Side-chain swaps in a nanobody against a DUF721 domain

The target is a DUF721 domain-containing protein from Comamonadaceae. The surface that the nanobody covers consists of an exposed strand edge and the helix beside it, with hydrophobic patches set among several positively charged side chains. Every effect on binding described here, like every structure, comes from computation rather than experiment.

Target sequence: MKPRHQHQFSLLQASENNPSLAQLMARQKASSVRLQAIEGLIPPMLRPLVKGGPFEDGAWCLMLSNNTTAAKMRQLLPIFEEKLRACGLEVKSIRLKVNRQI

Starting nanobody: QVQLQESGGGLVQPGGSLRLSCTASESSAIPLTVGWYRQISGKERELVARINMGSGNADYSDSVKGRFTITRDNTKNTVYLQMNSLKRGDTAVYYCNADLQEGSDYELIWGQGTQVTVSS

A model of the two together, with the target as the first chain:
Amino acid sequence: MKPRHQHQFSLLQASENNPSLAQLMARQKASSVRLQAIEGLIPPMLRPLVKGGPFEDGAWCLMLSNNTTAAKMRQLLPIFEEKLRACGLEVKSIRLKVNRQI
Amino acid sequence: QVQLQESGGGLVQPGGSLRLSCTASESSAIPLTVGWYRQISGKERELVARINMGSGNADYSDSVKGRFTITRDNTKNTVYLQMNSLKRGDTAVYYCNADLQEGSDYELIWGQGTQVTVSS
């Protein structure tokens, strides 16, 4: 009877054999690292209203809860970009998207 | 996705002129502020000139005031930087930067940069 652990390939091995999966995992990590780098620059009242979005081809998206948060965060975008550049986490763009349900 | 296309860089002698252009790709996003920044080798990126796309008001750094002129053409989604009386100290990579709005969404975007070299 073969051990059952032979059927449990690691996610790392699967990602190495599937370029599309490896790209997705790399994009998610790229977003997380960037959000972590700027988190301290986000006013505490706004932090729960901001979530990391996709990072693809140098474009980074931040998901925001409402229009008021987006307007306030817009003013911080230059500071975020400067921080990311100083950390070697450059972006071509930062997009603020409002994720609202009506 | 909006992209910025910069052009007009190159090699020029001291005292010469160049004209840079920055064109936003066709999109529903509305440019609010467009500017030129430069990075002199070994230094941080710095503002050169900035224009409000609605009002046409422009701001300049002290180092370029009187020599450089920023203008807009809203019909082409293009901003120009006319650089006159160039000095060796103006040698840098010049980046276009745009602050855009599309509905409730905002975007800050950089171009890839264009090299300006002032040398004899």

Residues are numbered sequentially along each chain, with no antibody numbering scheme. In the starting model, the nanobody's CDR3 loop runs along the target strand from S93 to V98. Binder residues Y106, L108 and W110 form backbone hydrogen bonds with target residues L96, I94 and K92, respectively. On the helix side, the binder meets the target's A70, R74, L77 and E81. The starting design is the first running best, and each variant is made from the running best and compared with it.

1. The swap E107Y makes predicted binding much weaker. The binder's E107 lies against the target strand, with a hydrogen bond to S93 and a salt bridge to R95. The tyrosine variant cannot be placed on the target with confidence, so its contacts are unknown. A broad, rigid ring may fit poorly where a slender side chain lay. The starting design remains the running best.

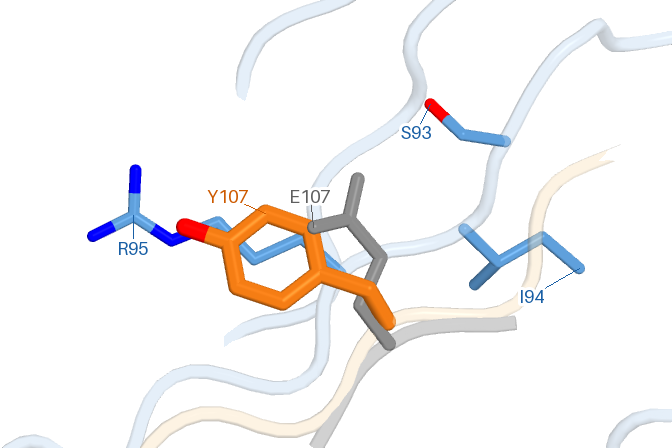
E107Y beside target residues S93, I94 and R95, with the old side chain in gray, the new one in orange and the target's residues in blue. The close-ups each come from a single predicted structure, whose polar contacts are dashed; only those that persist from model to model count as bonds in the text.

2. With L108T, predicted binding is much weaker. The binder's leucine rests against L77 on the target helix while its backbone pairs with the target's I94. No reliable arrangement emerges with threonine, which is shorter and more polar and probably cannot fill the same hydrophobic space. The leucine stays.

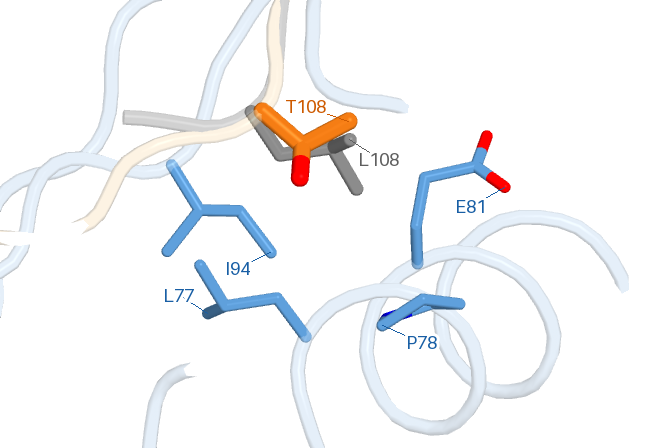
L108T, with the variant overlaid on the earlier design's pose, near target residues L77, P78, E81 and I94.

3. E107M gives stronger predicted binding. Methionine gives up the hydrogen bond to the target's S93 and the salt bridge to R95, but still lies against R95. Nearby, the binder's D105 gains a salt bridge to the target's K97 and loses a hydrogen bond to the V98 backbone, while binder L108 now also touches target E81. Arginine has a hydrocarbon stem beneath its charged tip, and a flexible, nonpolar chain may suit that stem better than either glutamate or a bulky ring. This variant becomes the running best.

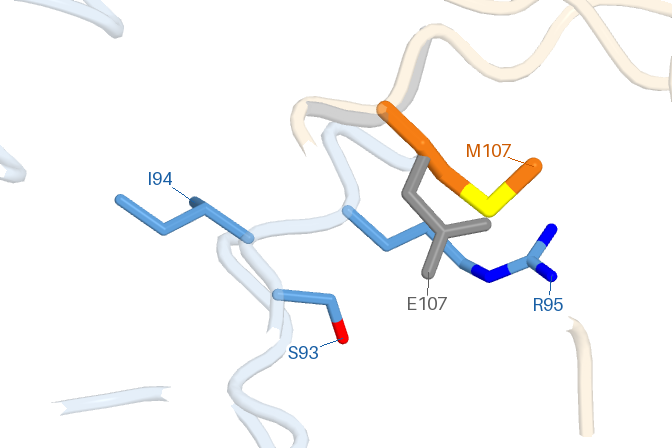
E107M with target residues S93, I94 and R95.

4. Predicted binding is stronger with S104E. In the running best, the binder's serine only grazes the target's L96. The longer glutamate lies against the target's V98 and forms a salt bridge with R100, and the binder's D105 recovers its hydrogen bond to the V98 backbone. The likely benefit is that a nearly idle position now offers both packing and a complementary charge. S104E is carried forward alongside E107M.

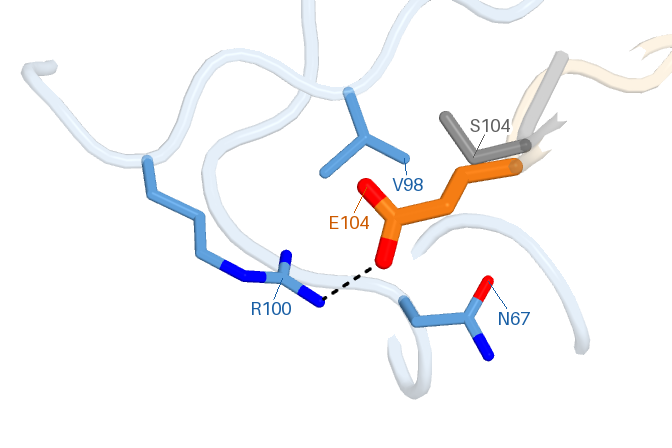
S104E with target residues N67, V98 and R100.

5. Together, D105T and Y106V make predicted binding much weaker. The binder's D105 lies along target residues R95 to K97, with a salt bridge to R95 and a hydrogen bond to the V98 backbone. Its neighbour Y106 fits against the target's A70, R74 and L96, bridging helix and strand. The model finds no dependable placement for the variant. Losing the charge, losing the ring or both could be responsible, and neither swap is kept.

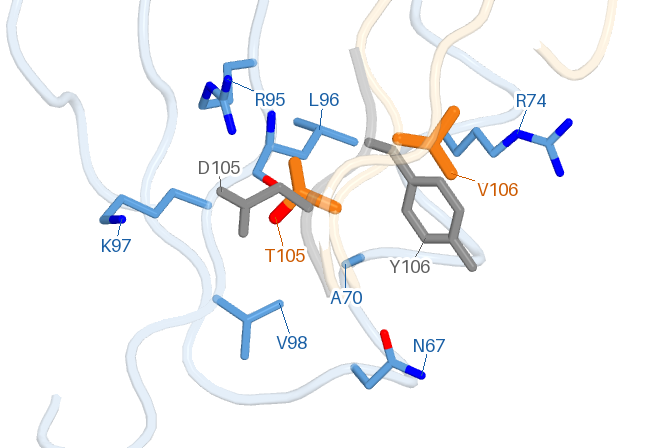
D105T and Y106V, superimposed on the earlier design's pose, with target residues N67, A70, R74, R95, L96, K97 and V98.

6. The pair D99L and Y106F yields stronger predicted binding. At binder position 99, a salt bridge to the target's R74 gives way to leucine packing against the same arginine. Phenylalanine keeps the tyrosine's contacts with the target's A70, R74 and L96, including the backbone hydrogen bond, so the hydroxyl appears dispensable. The binder's M107 also gains contact with the target's S93. A more hydrophobic surround may suit the stem of R74, although the gain cannot be assigned to either swap alone. Both join the running best.

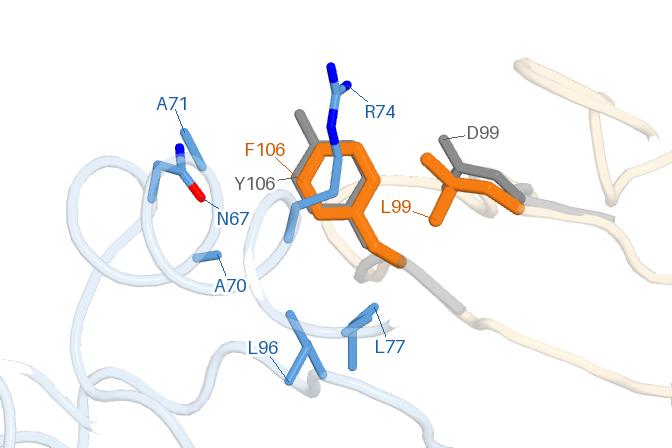
D99L and Y106F with target residues N67, A70, A71, R74, L77 and L96.

7. L99F leaves predicted binding much weaker. The ring keeps contact with the target's R74 and reaches L77 as well, but other parts of CDR3 pay for it. The binder's E104 no longer rests on target V98, D105 loses its hydrogen bond to that residue's backbone, and F106 parts from target A70. The larger side chain seems to nudge the loop out of place, showing how a local gain can accompany a poorer overall fit. L99 is retained.

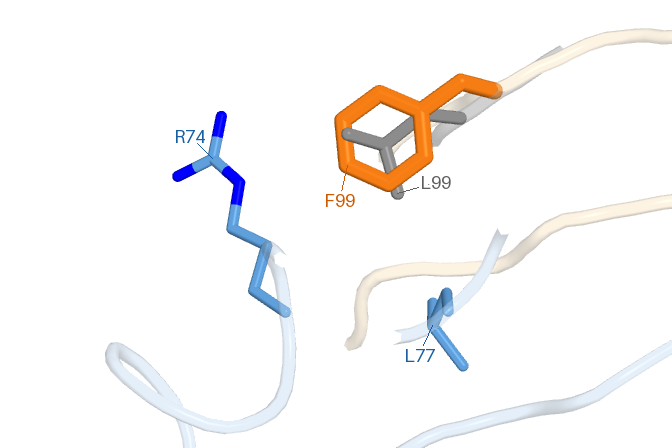
L99F with target residues R74 and L77.

8. When E104V is combined with I109E, predicted binding is much weaker. Valine touches the target's N67 and V98 but cannot form the salt bridge to R100. At binder position 109, glutamate lies against the target's S93 as isoleucine did, without gaining a charged partner. The binder's D105 also loses contact with target L96, and M107 with target S93. The missing salt bridge is a plausible cause, but the two swaps cannot be separated here. The running best is unchanged.

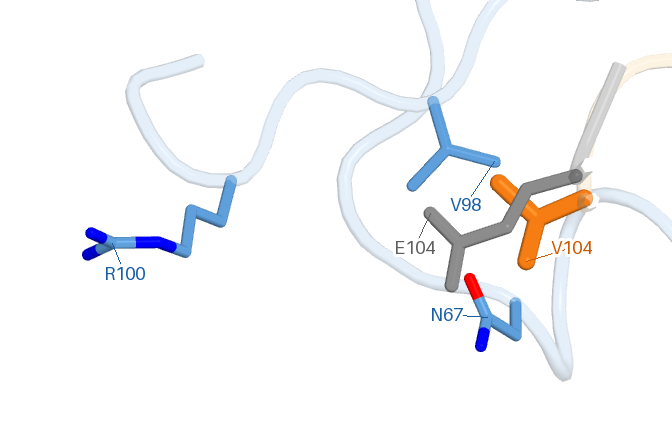
E104V with target residues N67, V98 and R100.

9. For L99P, predicted binding is much weaker. The leucine that rested on the target's R74 is gone, and the position of the binder becomes uncertain. Proline restricts the backbone and lacks an amide hydrogen, so it may distort the base of CDR3 as well as shortening the side chain's reach. The swap is dropped.

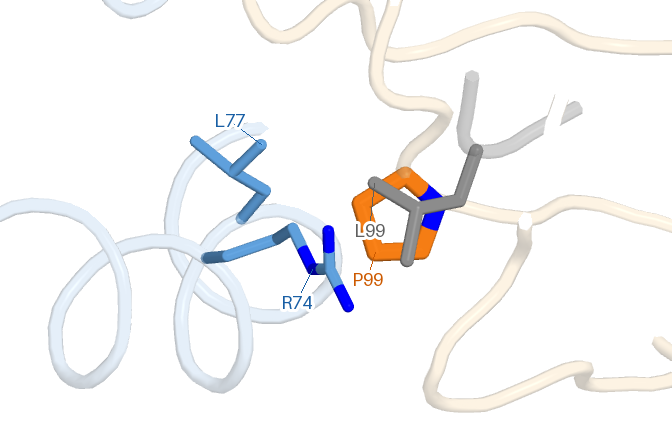
L99P with target residues R74 and L77.

10. F106R results in much weaker predicted binding. The binder's phenylalanine sits among the target's A70, R74 and L96, and with arginine no trustworthy complex is obtained. The swap would put a positive charge into a largely nonpolar site next to the target's own R74, which is probably unfavorable on both counts. F106 stays.

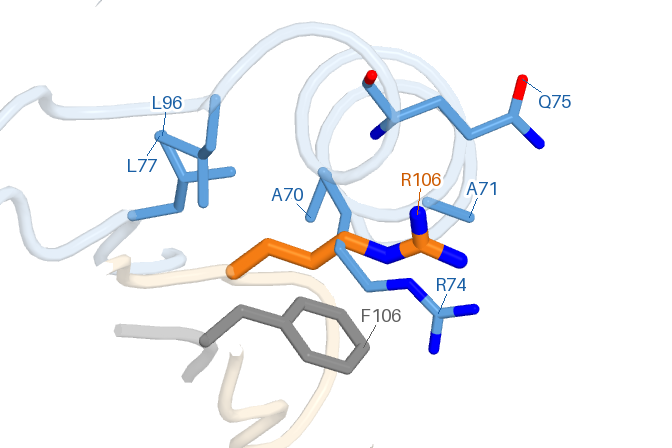
F106R, laid over the earlier design's pose, with target residues A70, A71, R74, Q75, L77 and L96.

11. Predicted binding is much weaker with L32Y and L108V together. The binder's L32, in CDR1, only brushes the target's R74, whereas L108 lies against target L77 and E81. The variant has no well-defined binding position. Valine is hydrophobic but short and branched near the backbone, so it may fall short of the helix, as threonine presumably does. The tyrosine could also contribute, and both swaps are discarded.

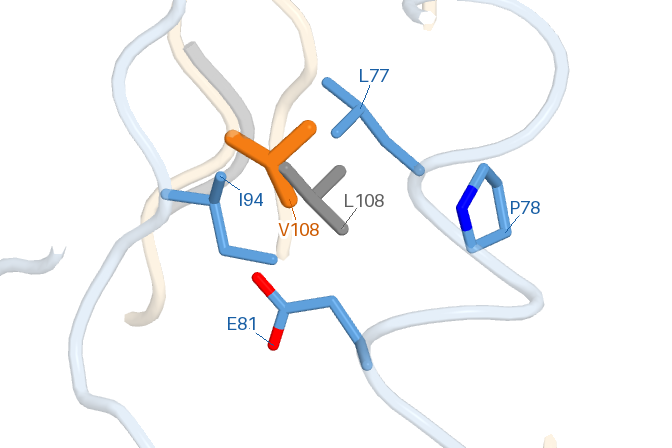
L108V with target residues L77, P78, E81 and I94.

12. E104S with F106K makes predicted binding much weaker. The swaps remove the glutamate that pairs with the target's R100 and the ring that contacts its A70, R74 and L96, and the model cannot settle on a complex. Serine at 104 already proved less favorable than glutamate, and lysine at 106 may share arginine's difficulty beside R74. Their separate shares are unknown, and the running best stands.

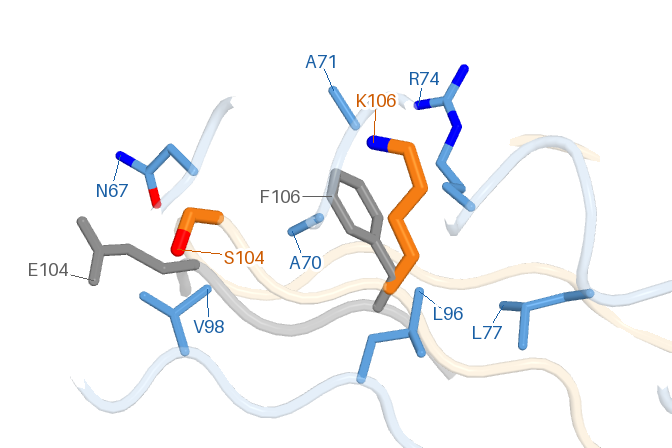
E104S and F106K, placed on the earlier design's pose, with target residues N67, A70, A71, R74, L77, L96 and V98.

13. M107E, which restores the starting residue, gives much weaker predicted binding. Glutamate regains its hydrogen bond to the target's S93 and its salt bridge to R95. Meanwhile, the binder's D105 loses its contact with target L96 and its salt bridge to K97. One interpretation is that R95, already paired with the binder's E102 and D105, has little use for another acid, whose arrival disturbs its neighbours. Methionine is favored in both directions of this swap and is kept.

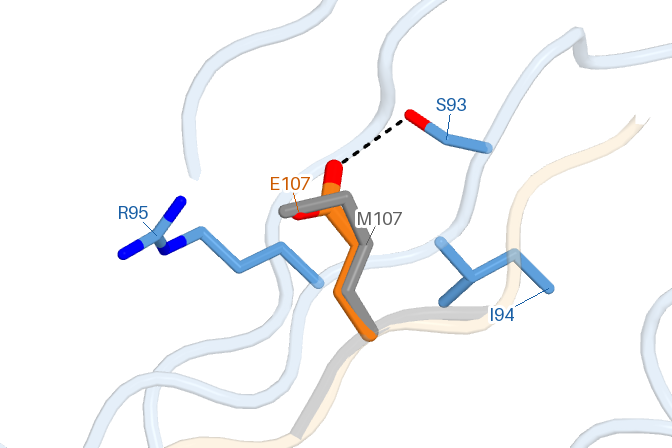
M107E with target residues S93, I94 and R95.

14. With D105Y, predicted binding is much weaker. In the running best, the binder's aspartate forms salt bridges to both R95 and K97 of the target and a hydrogen bond to the V98 backbone. The tyrosine variant cannot be positioned reliably. A large neutral ring is probably a poor substitute for a compact acid between two positive charges, so D105 remains.

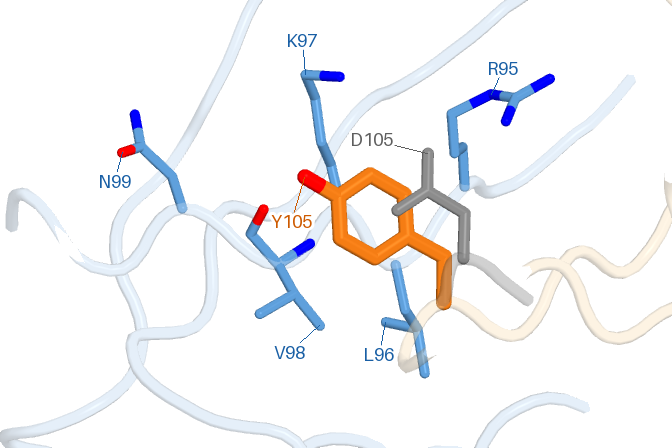
D105Y, overlaid on the earlier design's pose, with target residues R95, L96, K97, V98 and N99.

15. L108W makes predicted binding much weaker. The binder's leucine fits against the target's L77 and E81, while tryptophan leaves the complex unresolved. Its double ring may be too large to fit there while the backbone pairs with the target's I94. Since smaller residues also fare poorly, this site appears selective for size and shape. L108 is kept.

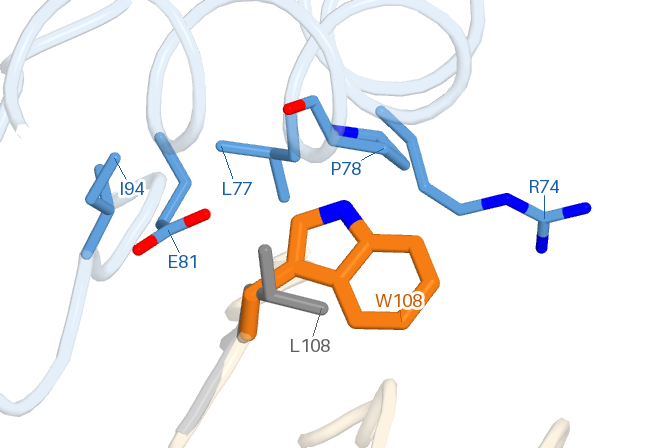
L108W, superimposed on the earlier design's pose, with target residues R74, L77, P78, E81 and I94.

16. For F106E together with L108N, predicted binding is much weaker. Polar side chains replace the two hydrophobic binder residues that face the target's A70, R74, L96, L77 and E81, and no credible placement results. Glutamate could in principle pair with R74, but that seems unable to offset the loss of nonpolar packing. Neither swap is isolated, and neither is carried forward.

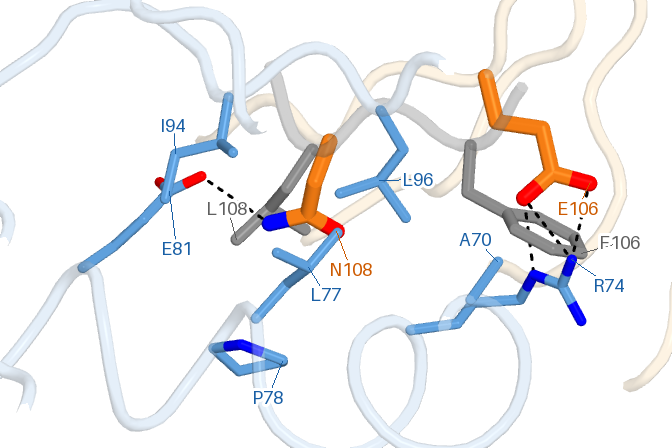
F106E and L108N with target residues A70, R74, L77, P78, E81, I94 and L96.

The best design overall is variant 6, which carries D99L, S104E, Y106F and E107M. Its predicted binding is much stronger than that of the starting nanobody, and its interface is modelled with confidence.

Final nanobody: QVQLQESGGGLVQPGGSLRLSCTASESSAIPLTVGWYRQISGKERELVARINMGSGNADYSDSVKGRFTITRDNTKNTVYLQMNSLKRGDTAVYYCNALLQEGEDFMLIWGQGTQVTVSS

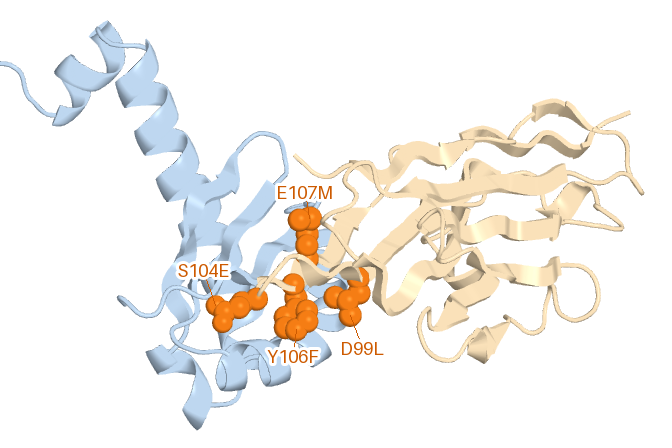
The whole final complex, with the target in pale blue, the binder in pale orange and the side chains that differ from the start as orange spheres.

Against this target, the predictions favor a binder that pairs its backbone with the exposed strand through positions 106, 108 and 110 and packs hydrophobic side chains toward the helix. They favor an aromatic ring at 106, against the target's A70, R74 and L96, and leucine at 108, against its L77. Leucine at 99 and methionine at 107 suit the target's R74 and R95, so a nearby arginine does not always call for an acid. Negative charge is favored at binder position 104, facing the target's R100, and at 105, between its R95 and K97.

The predictions argue against a positive charge at 106, a shorter or much larger side chain at 108, proline at 99, glutamate at 107, and the aromatic replacements tried at 99, 105 and 107.